# Mutational analysis of a nanobody designed against a DUF4259 protein

The starting design was a 121-residue nanobody modelled against a DUF4259 domain-containing protein from Gammaproteobacteria. It lay across a largely helical surface, engaging it with all three complementarity-determining regions (CDRs) and part of its framework. All structures and effects on binding were computed, and none was tested experimentally.

Target sequence: MAMGTWSFGNFDNDDAADHIAEIGQQLIGQIKEIIANDSKLEPDEPESAIVLCNMEILCCLVDGIKTRDVFLPLGPLPTGDTVKQWKEKYLTIWDSYIDGLAPDKEYKQLRRQIISETFDRFLFLVSYRESA

Starting design: QVQLQESGGGLEQPGGSLRLSCATSGVDFDNAATGWYRQAPGKQRELVATFITDDYISYADFVEGRFTISRDNAKNTVYLQMNGLRPEDTAVYYCHALLMDLDTWTMDDYWGQGTQVTVSS

Here is the predicted structure of the unmutated complex.
């Protein structure tokens, strides 16, 4: 087994890179699994929150972990087109069900904006990693 | 040294038009999402329009086709053409940029100082 280490930081070795890639793939895998099941995307289902949380966590991992010149390898990311499709499906289902929960008008408007921004920030992340 | 400088705000009548400009420096449009947010006093900041990528623009629902975002890469400038103005469009409008640092793969948010748009009722 080859072990690569190139500096003295906690992320400056192959074992750490493998670990972060595994975490990234677990977060993405949960998103994929949940989005494949329409009933889990209803706004009062806990799994619908996990989709949004995982996208935000992936963005935070990119922003919060400092490495030398090496970006943190999250493993294969979905394409920008895939994330656009996820956003459309999520919001279509959300829009269909949210009024049945009797939300405040202001909550509904602001929550929808946060959901859209969450998908858009993740779309930005995957799109510019694709072109790099 | 990312800098964003808005201009073009002012007082307008309902149904009128304004064009906002955001002069950018230190922003590579090939590695940035750029756009506009607004905030009225006592309200939460809300998205107006953002270029997420060259071929994907996100508009808020309240825009209803009245506003158009565009950009001129040669001038390093982002625009918001606002037509059909309504009193509820009264707010401070902020230019926003989300930049990808290709060395660290971190994303950073940058904001302008804002330009006031007032639509009289």
């Amino acid at each position: 087994m080859a072990m690569g280490t190139w500096s003295f930081g906690n992320f400056d070795n192959d074992d750490a890179a493998d670990h972060i890639a595994e975490i990234g793939q677990q977060l993405i895998g949960q998103i994929k699994e949940i989005i494949a099941n329409d009933s889990k995307l209803e706004p009062d289902e806990p799994e619908s929150a996990i989709v949004l949380c995982n996208m935000e966590i992936l963005c935070c991992l990119v922003d919060g972990i400092k490495t030398r010149d090496v970006f943190l390898p999250l493993g294969p990311l979905p394409t920008g087109d895939t994330v656009k499709q996820w956003k459309e499906k999520y919001l279509t289902i959300w829009d269909s069900y949210i009024d049945g929960l009797a939300p405040d008008k202001e909550y509904k408007q602001l929550r929808r904006q946060i959901i859209s921004e969450t998908f858009d920030r993740f779309l930005f992340l995957v799109s510019y990693r694709e072109s790099a | 040294q990312v800098q964003l400088q808005e201009s073009g705000g002012g007082l307008e009548q309902p149904g009128g038009s304004l064009r906002l400009s955001c002069a950018t420096s230190g922003v590579d449009f090939d590695n940035a999402a750029t756009g506009w947010y607004r905030q009225a006093p006592g309200k939460q900041r809300e998205l107006v329009a953002t270029f997420i990528t060259d071929d994907y623009i996100s508009y808020a629902d309240f825009v209803e086709g009245r506003f158009t975002i565009s950009r001129d890469n040669a001038k390093n400038t982002v625009y918001l053409q606002m037509n059909g103005l309504r009193p509820e469009d009264t707010a401070v409008y902020y230019c926003h940029a989300l930049l990808m640092d290709l060395d660290t793969w971190t994303m950073d948010d940058y904001w302008g100082q804002g330009t006031q748009v007032t639509v009289s009722s």

Residues are numbered sequentially along each chain, rather than by an antibody scheme. Binder residues A33, I52, L98, M100 and M107 gathered around target F124. At the margins, binder D55, D61 and D109 formed salt bridges with target K84, R112 and R121, respectively, while the framework backbone hydrogen-bonded to target Q113.

## 1. W105R

The CDR3 mutation W105R ranked higher than the starting design and was carried forward. The tryptophan had rested against target F71, Y128, R129 and A132. Arginine retained F71 and R129 and added a backbone hydrogen bond to the latter, while other binder contacts shifted. The large aromatic ring therefore appeared dispensable.

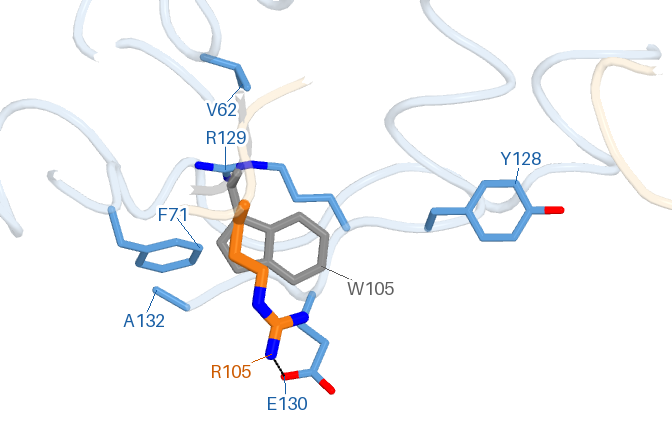
W105R near target F71, Y128 and R129, with the old side chain gray, the new one orange and target residues blue. Here and below, any dashes link polar atoms that lie close in one sampled model; the discussion ignores those that don't recur across predictions.

## 2. D109Y

D109Y, also in CDR3, was predicted to bind worse than the best design so far. Aspartate had formed a salt bridge with target R121, whereas tyrosine only grazed R121 and D63. Loss of the charge pair was the likely cost.

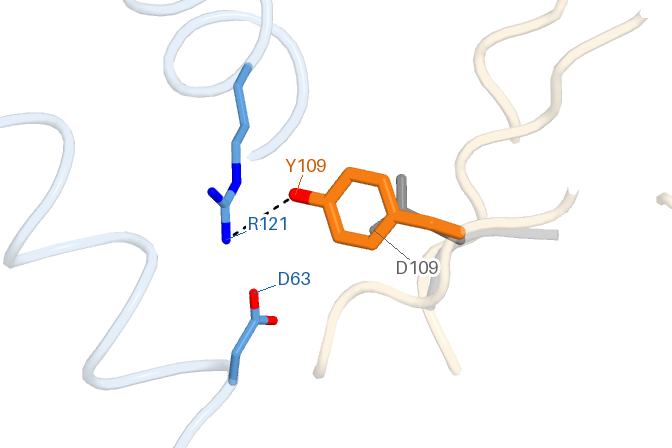
D109Y beside target D63 and R121.

## 3. I52K and S58G

Together, I52K and S58G in CDR2 ranked far lower. Isoleucine had contacted target D120, L123 and F124, and serine had hydrogen-bonded to D120, but the variant could not be placed reliably. A charge beside hydrophobic residues and a more flexible backbone were both possible causes.

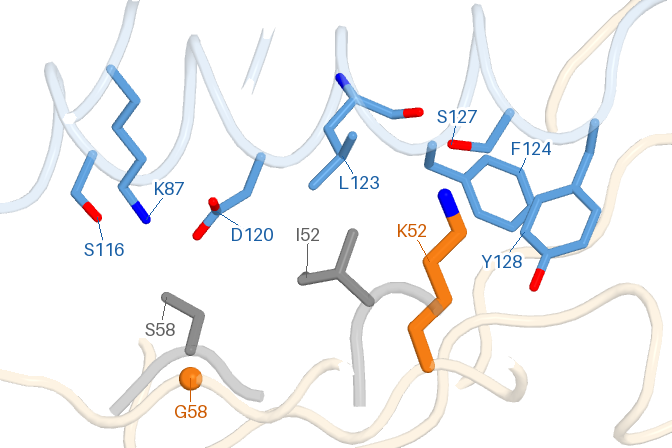
I52K and S58G superimposed on the earlier pose, near target D120, L123 and F124.

## 4. L99V

L99V was predicted to be neutral and was not retained. Both side chains at this CDR3 position merely brushed target F124, so shortening the leucine probably sacrificed little.

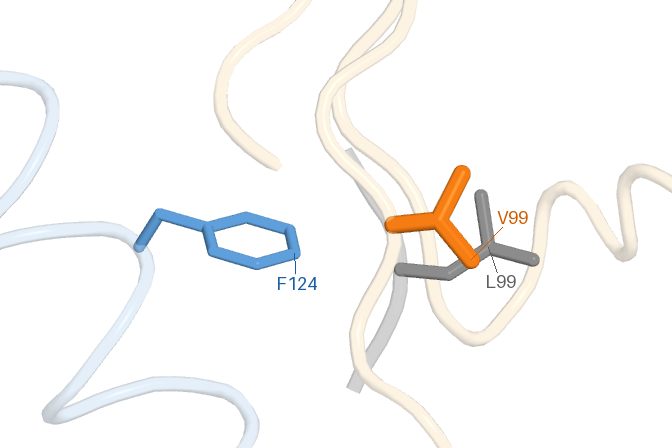
L99V beside target F124.

## 5. Y56Q

With Y56Q in CDR2, the nanobody was less likely to bind, by the model. Glutamine preserved contact with target K84 and L123 but lacked tyrosine's hydrogen bond to K87, and binder S58 lost its bond to target D120. New framework contacts apparently did not compensate.

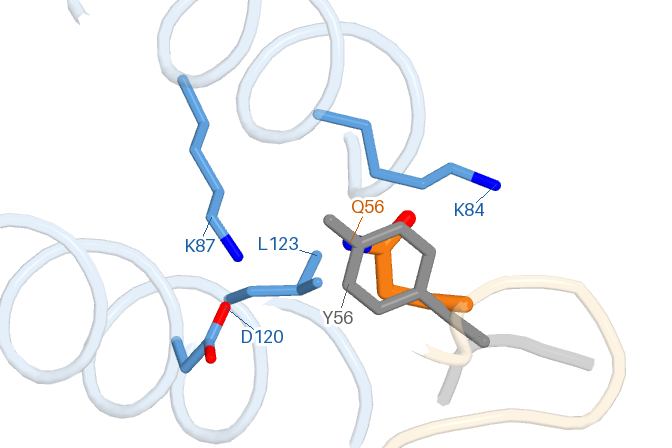
Y56Q among target K84, K87, D120 and L123.

## 6. T53I

The CDR2 mutation T53I left the ranking essentially unchanged and was set aside. Threonine had touched target Y128, and isoleucine also reached K84, L123 and S127. The contacts did not explain why this broader packing brought no gain.

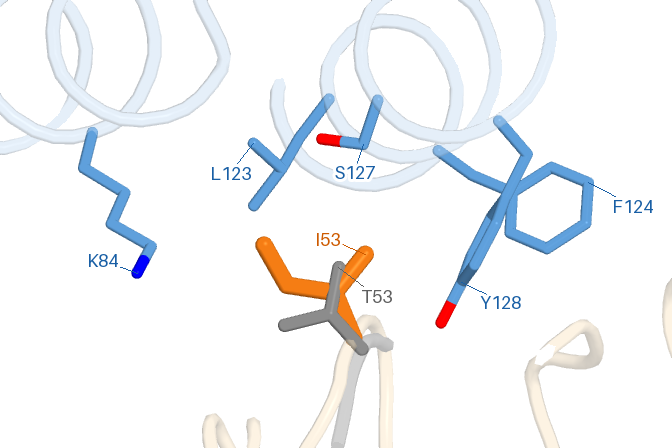
T53I with target K84, L123, S127 and Y128.

## 7. I52L and Y56F

The pair I52L and Y56F was predicted to be deleterious. Leucine kept target D120 and L123 but lost F124. Phenylalanine still lay against target K84, K87 and L123, but had no hydroxyl to bond with K87. As with Y56Q, that missing bond may have mattered, although the two mutations were not separated.

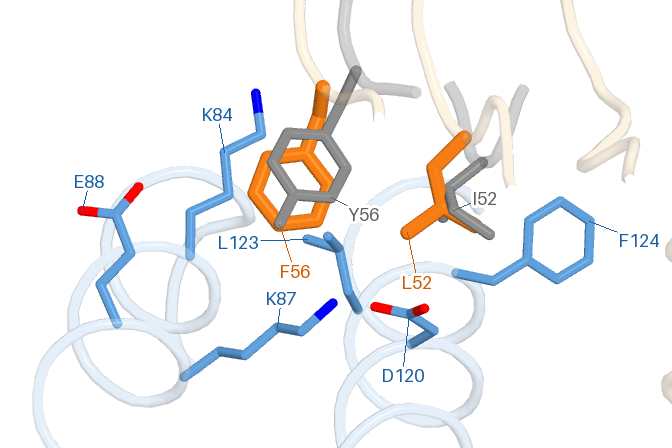
I52L and Y56F near target K84, K87, L123 and F124.

## 8. S58N and R105Q

Combining S58N with R105Q made no appreciable difference to the ranking, and neither was kept. Asparagine maintained the hydrogen bond to target D120 and added one to S116. Glutamine preserved the backbone bond to target R129 and also bonded to the backbone of E130. Losses elsewhere may have offset these additions.

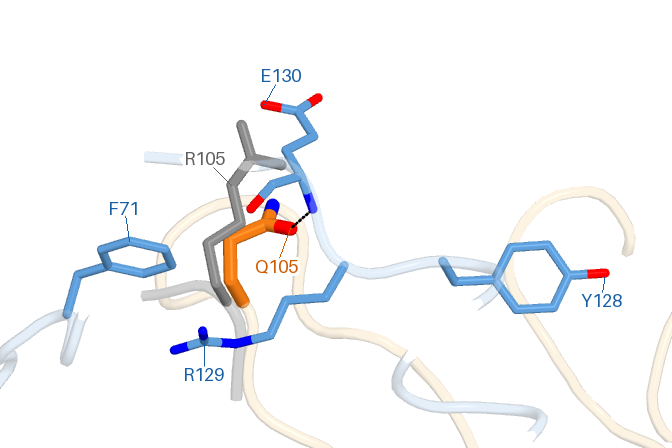
R105Q beside target F71, R129 and E130.

## 9. I52V and S58D

The variant carrying I52V and S58D was predicted to bind better and became the best design so far. Valine held target D120 and L123 while giving up F124. Aspartate exchanged serine's hydrogen bond to target D120 for a salt bridge with K87. That pairing plausibly outweighed repulsion from the nearby D120, though neither mutation was examined alone.

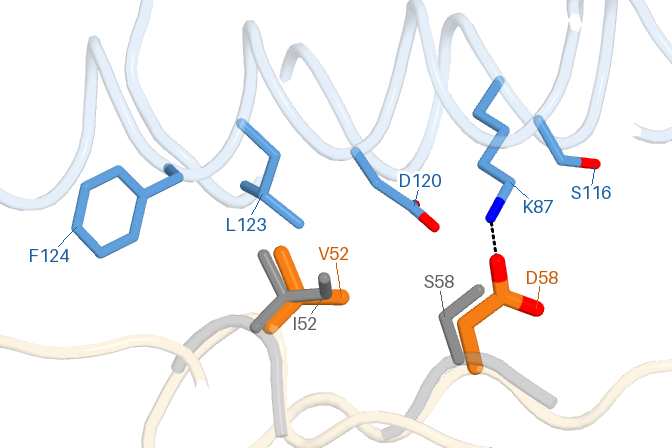
I52V and S58D among target K87, D120, L123 and F124.

## 10. R105G and T106G

R105G and T106G in CDR3 were jointly predicted to be beneficial, and both were carried forward. Arginine had engaged target F71 and R129, and threonine V62 and K66, whereas the glycines made only glancing contacts. Binder N31 replaced T53 against target Y128, and binder D108 lost a salt bridge to target K66. The contacts did not account for the gain; glycine may have let the loop adopt a less strained shape.

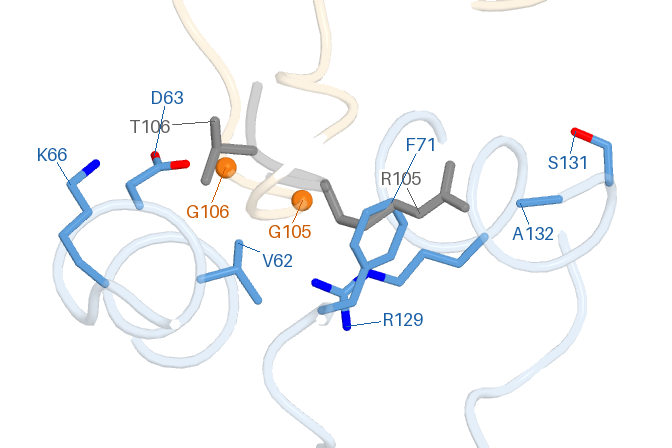
R105G and T106G near target V62, K66, F71 and R129.

## 11. A33E and D58Q

A33E in CDR1, paired with D58Q, made binding far less likely, by the model. Alanine had sat against target F124, but glutamate only skimmed D120. Glutamine lost the salt bridge to target K87 and found no stable partner, and several framework contacts disappeared. Either a bulky charge beside the hydrophobic patch or the missing salt bridge could have been responsible.

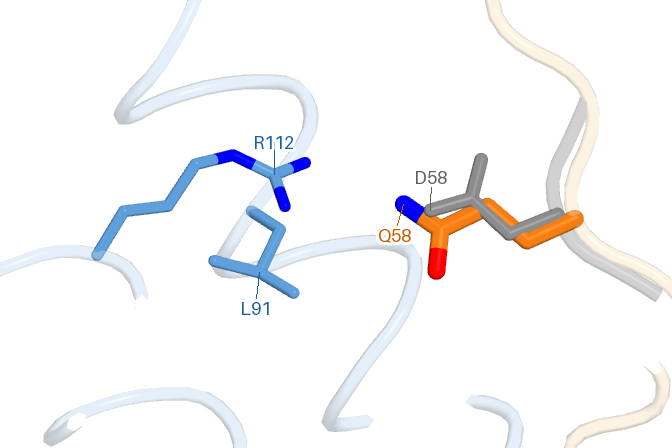
D58Q near target L91 and R112, with the earlier binder superimposed on the new pose.

## 12. D58H and D109Q

The combination of D58H and D109Q ranked far below the best design so far. Histidine contacted target S116 and hydrogen-bonded to D120 in place of the K87 salt bridge, while glutamine scarcely reached target R121. Removing two charge pairs at once probably explained the size of the decline.

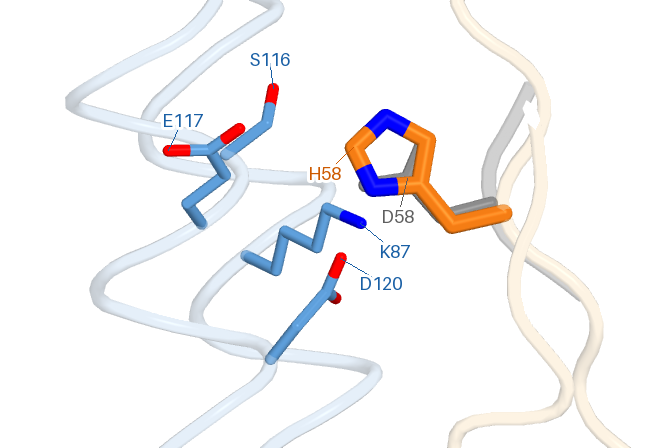
D58H with target K87, S116 and D120.

## 13. Y56N and D103M

Y56N with D103M was predicted to be strongly deleterious. The short asparagine lost tyrosine's bond to target K87 and most of its packing against K84 and L123. In CDR3, aspartate had only skirted the target loop around D69, and methionine made no consistent contact. The change at binder position 56 thus seemed the likelier cause.

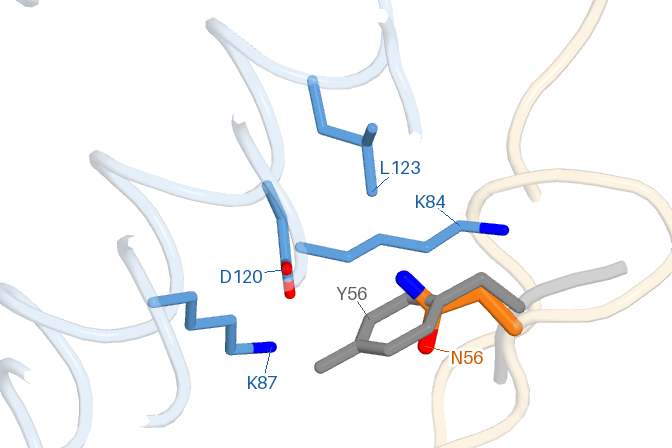
Y56N near target K84, K87 and L123.

## 14. N31R and D103Q

N31R and D103Q together ranked level with the best design so far and were not adopted. In CDR1, arginine lay against target Y128 as asparagine had, while glutamine remained at the fringe of target V70 and F71. Neither site appeared sensitive to these changes in charge.

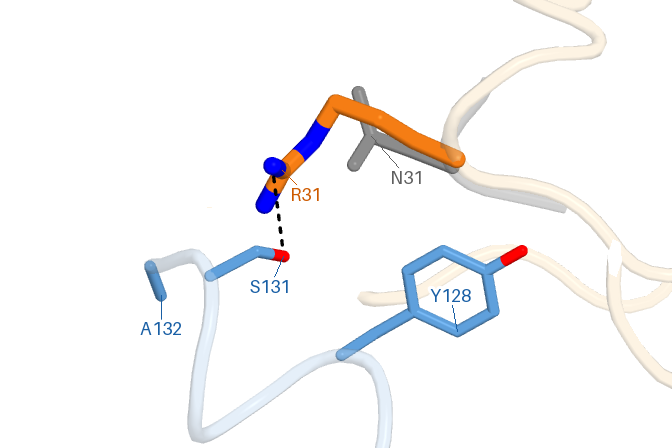
N31R beside target Y128, S131 and A132.

## 15. L102Y

The prediction for L102Y in CDR3 was neutral, so leucine stayed. Tyrosine traded packing against target Y128 for contact with F71 and a hydrogen bond to the Y128 backbone. With neighbouring contacts also rearranged, the exchange was apparently even.

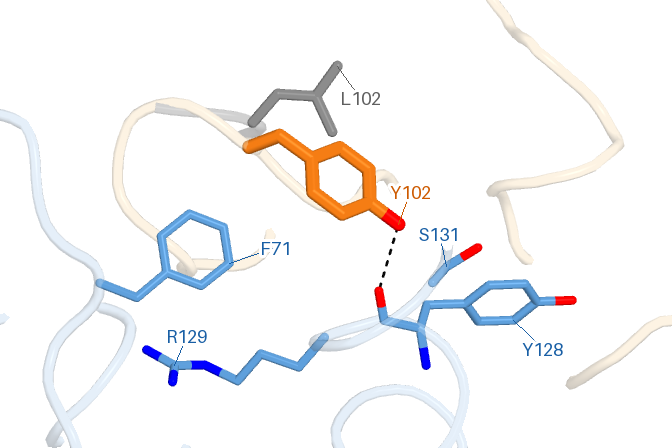
L102Y with target F71 and Y128.

## 16. V52L and M107Q

Introducing V52L and M107Q gave a variant predicted to bind worse. Leucine kept valine's contacts with target D120 and L123. In CDR3, glutamine retained target F124 and the backbone bond to D63 and gained hydrogen bonds to R121, but lost methionine's packing against residues including C59 and L125. This suggested a preference for a nonpolar side chain there, although leucine could also have contributed.

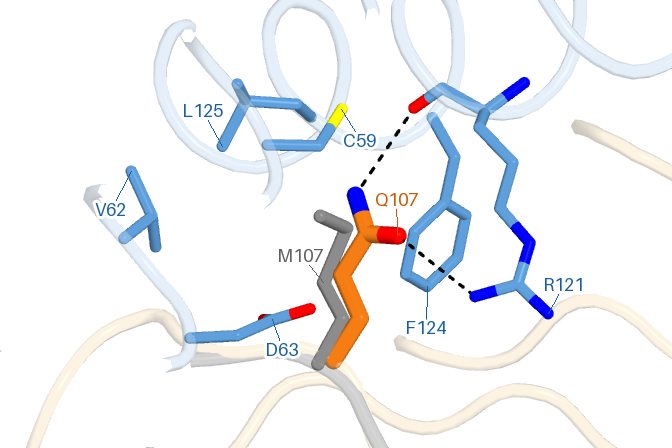
M107Q among target C59, D63, R121, F124 and L125.

## 17. L102V and D103S

L102V and D103S left predicted binding about the same and were not retained. Valine gave up leucine's contact with target Y128 and just reached F71, while serine, like aspartate, stayed peripheral. This stretch of CDR3 seemed to contribute little.

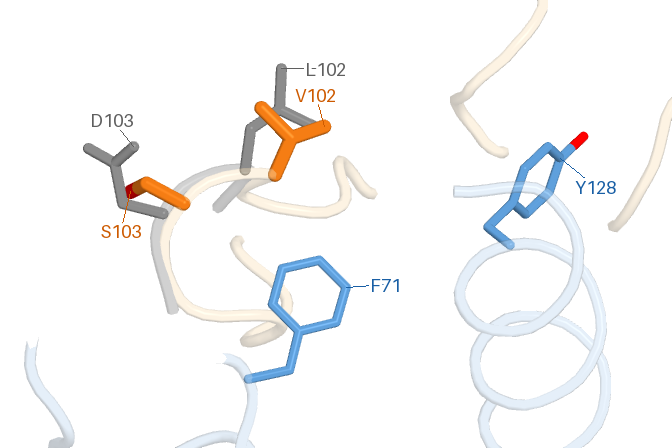
L102V and D103S near target F71 and Y128.

## 18. A33S and D103T

A33S with D103T was predicted to be neutral, and neither was adopted. Serine preserved alanine's contact with target F124, consistent with room for a small side chain. Threonine remained as loosely associated with the target loop as aspartate had been. Two framework hydrogen bonds were lost without evident cost.

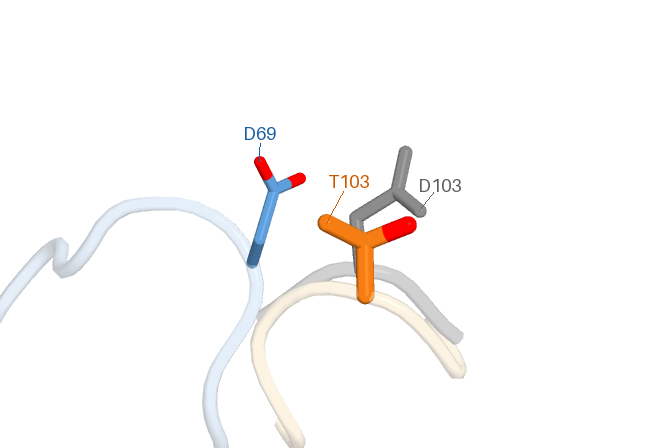
D103T beside target D69.

## The final design and the preferences of the target

The best design overall carried I52V, S58D, W105G (by way of arginine) and T106G. It ranked far higher than the starting design, and its interface was modelled with confidence.

Final design: QVQLQESGGGLEQPGGSLRLSCATSGVDFDNAATGWYRQAPGKQRELVATFVTDDYIDYADFVEGRFTISRDNAKNTVYLQMNGLRPEDTAVYYCHALLMDLDTGGMDDYWGQGTQVTVSS

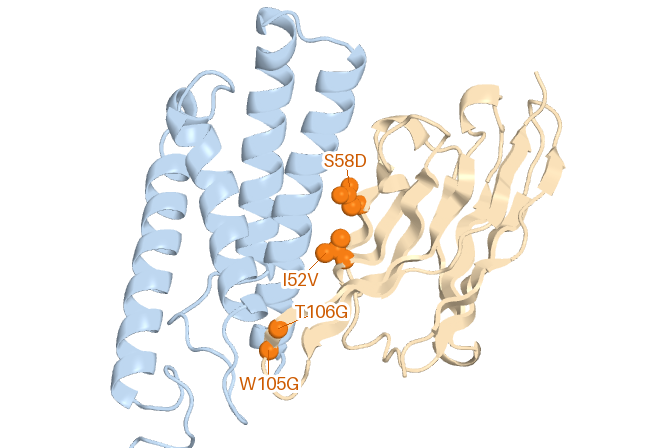
The final complex, with the target pale blue, the binder pale orange and side chains that differ from the start as orange spheres.

The predictions favored a nonpolar centre over target L123, F124 and L125, supplied by binder A33, V52, L98, M100 and M107. Position 33 accepted a small residue, either alanine or serine, and position 52 suited valine or isoleucine. Variants with glutamate at 33, lysine or leucine at 52, or glutamine at 107 ranked lower, although each carried a second mutation. The roles of binder L98 and M100 were inferred from contacts alone.

Around this centre, the predictions favored aspartates at binder positions 58 and 109, facing target K87 and R121, and tyrosine at binder position 56, which combined ring packing with a hydrogen bond to target K87. Binder positions 31, 53, 99, 102 and 103 tolerated substitutions without gain, and a glycine pair was preferred at 105 and 106 despite its sparse contacts. Overall, the models argued against giving up the two salt bridges, the tyrosine or the nonpolar centre, and offered little reward for simply adding contacts at the periphery.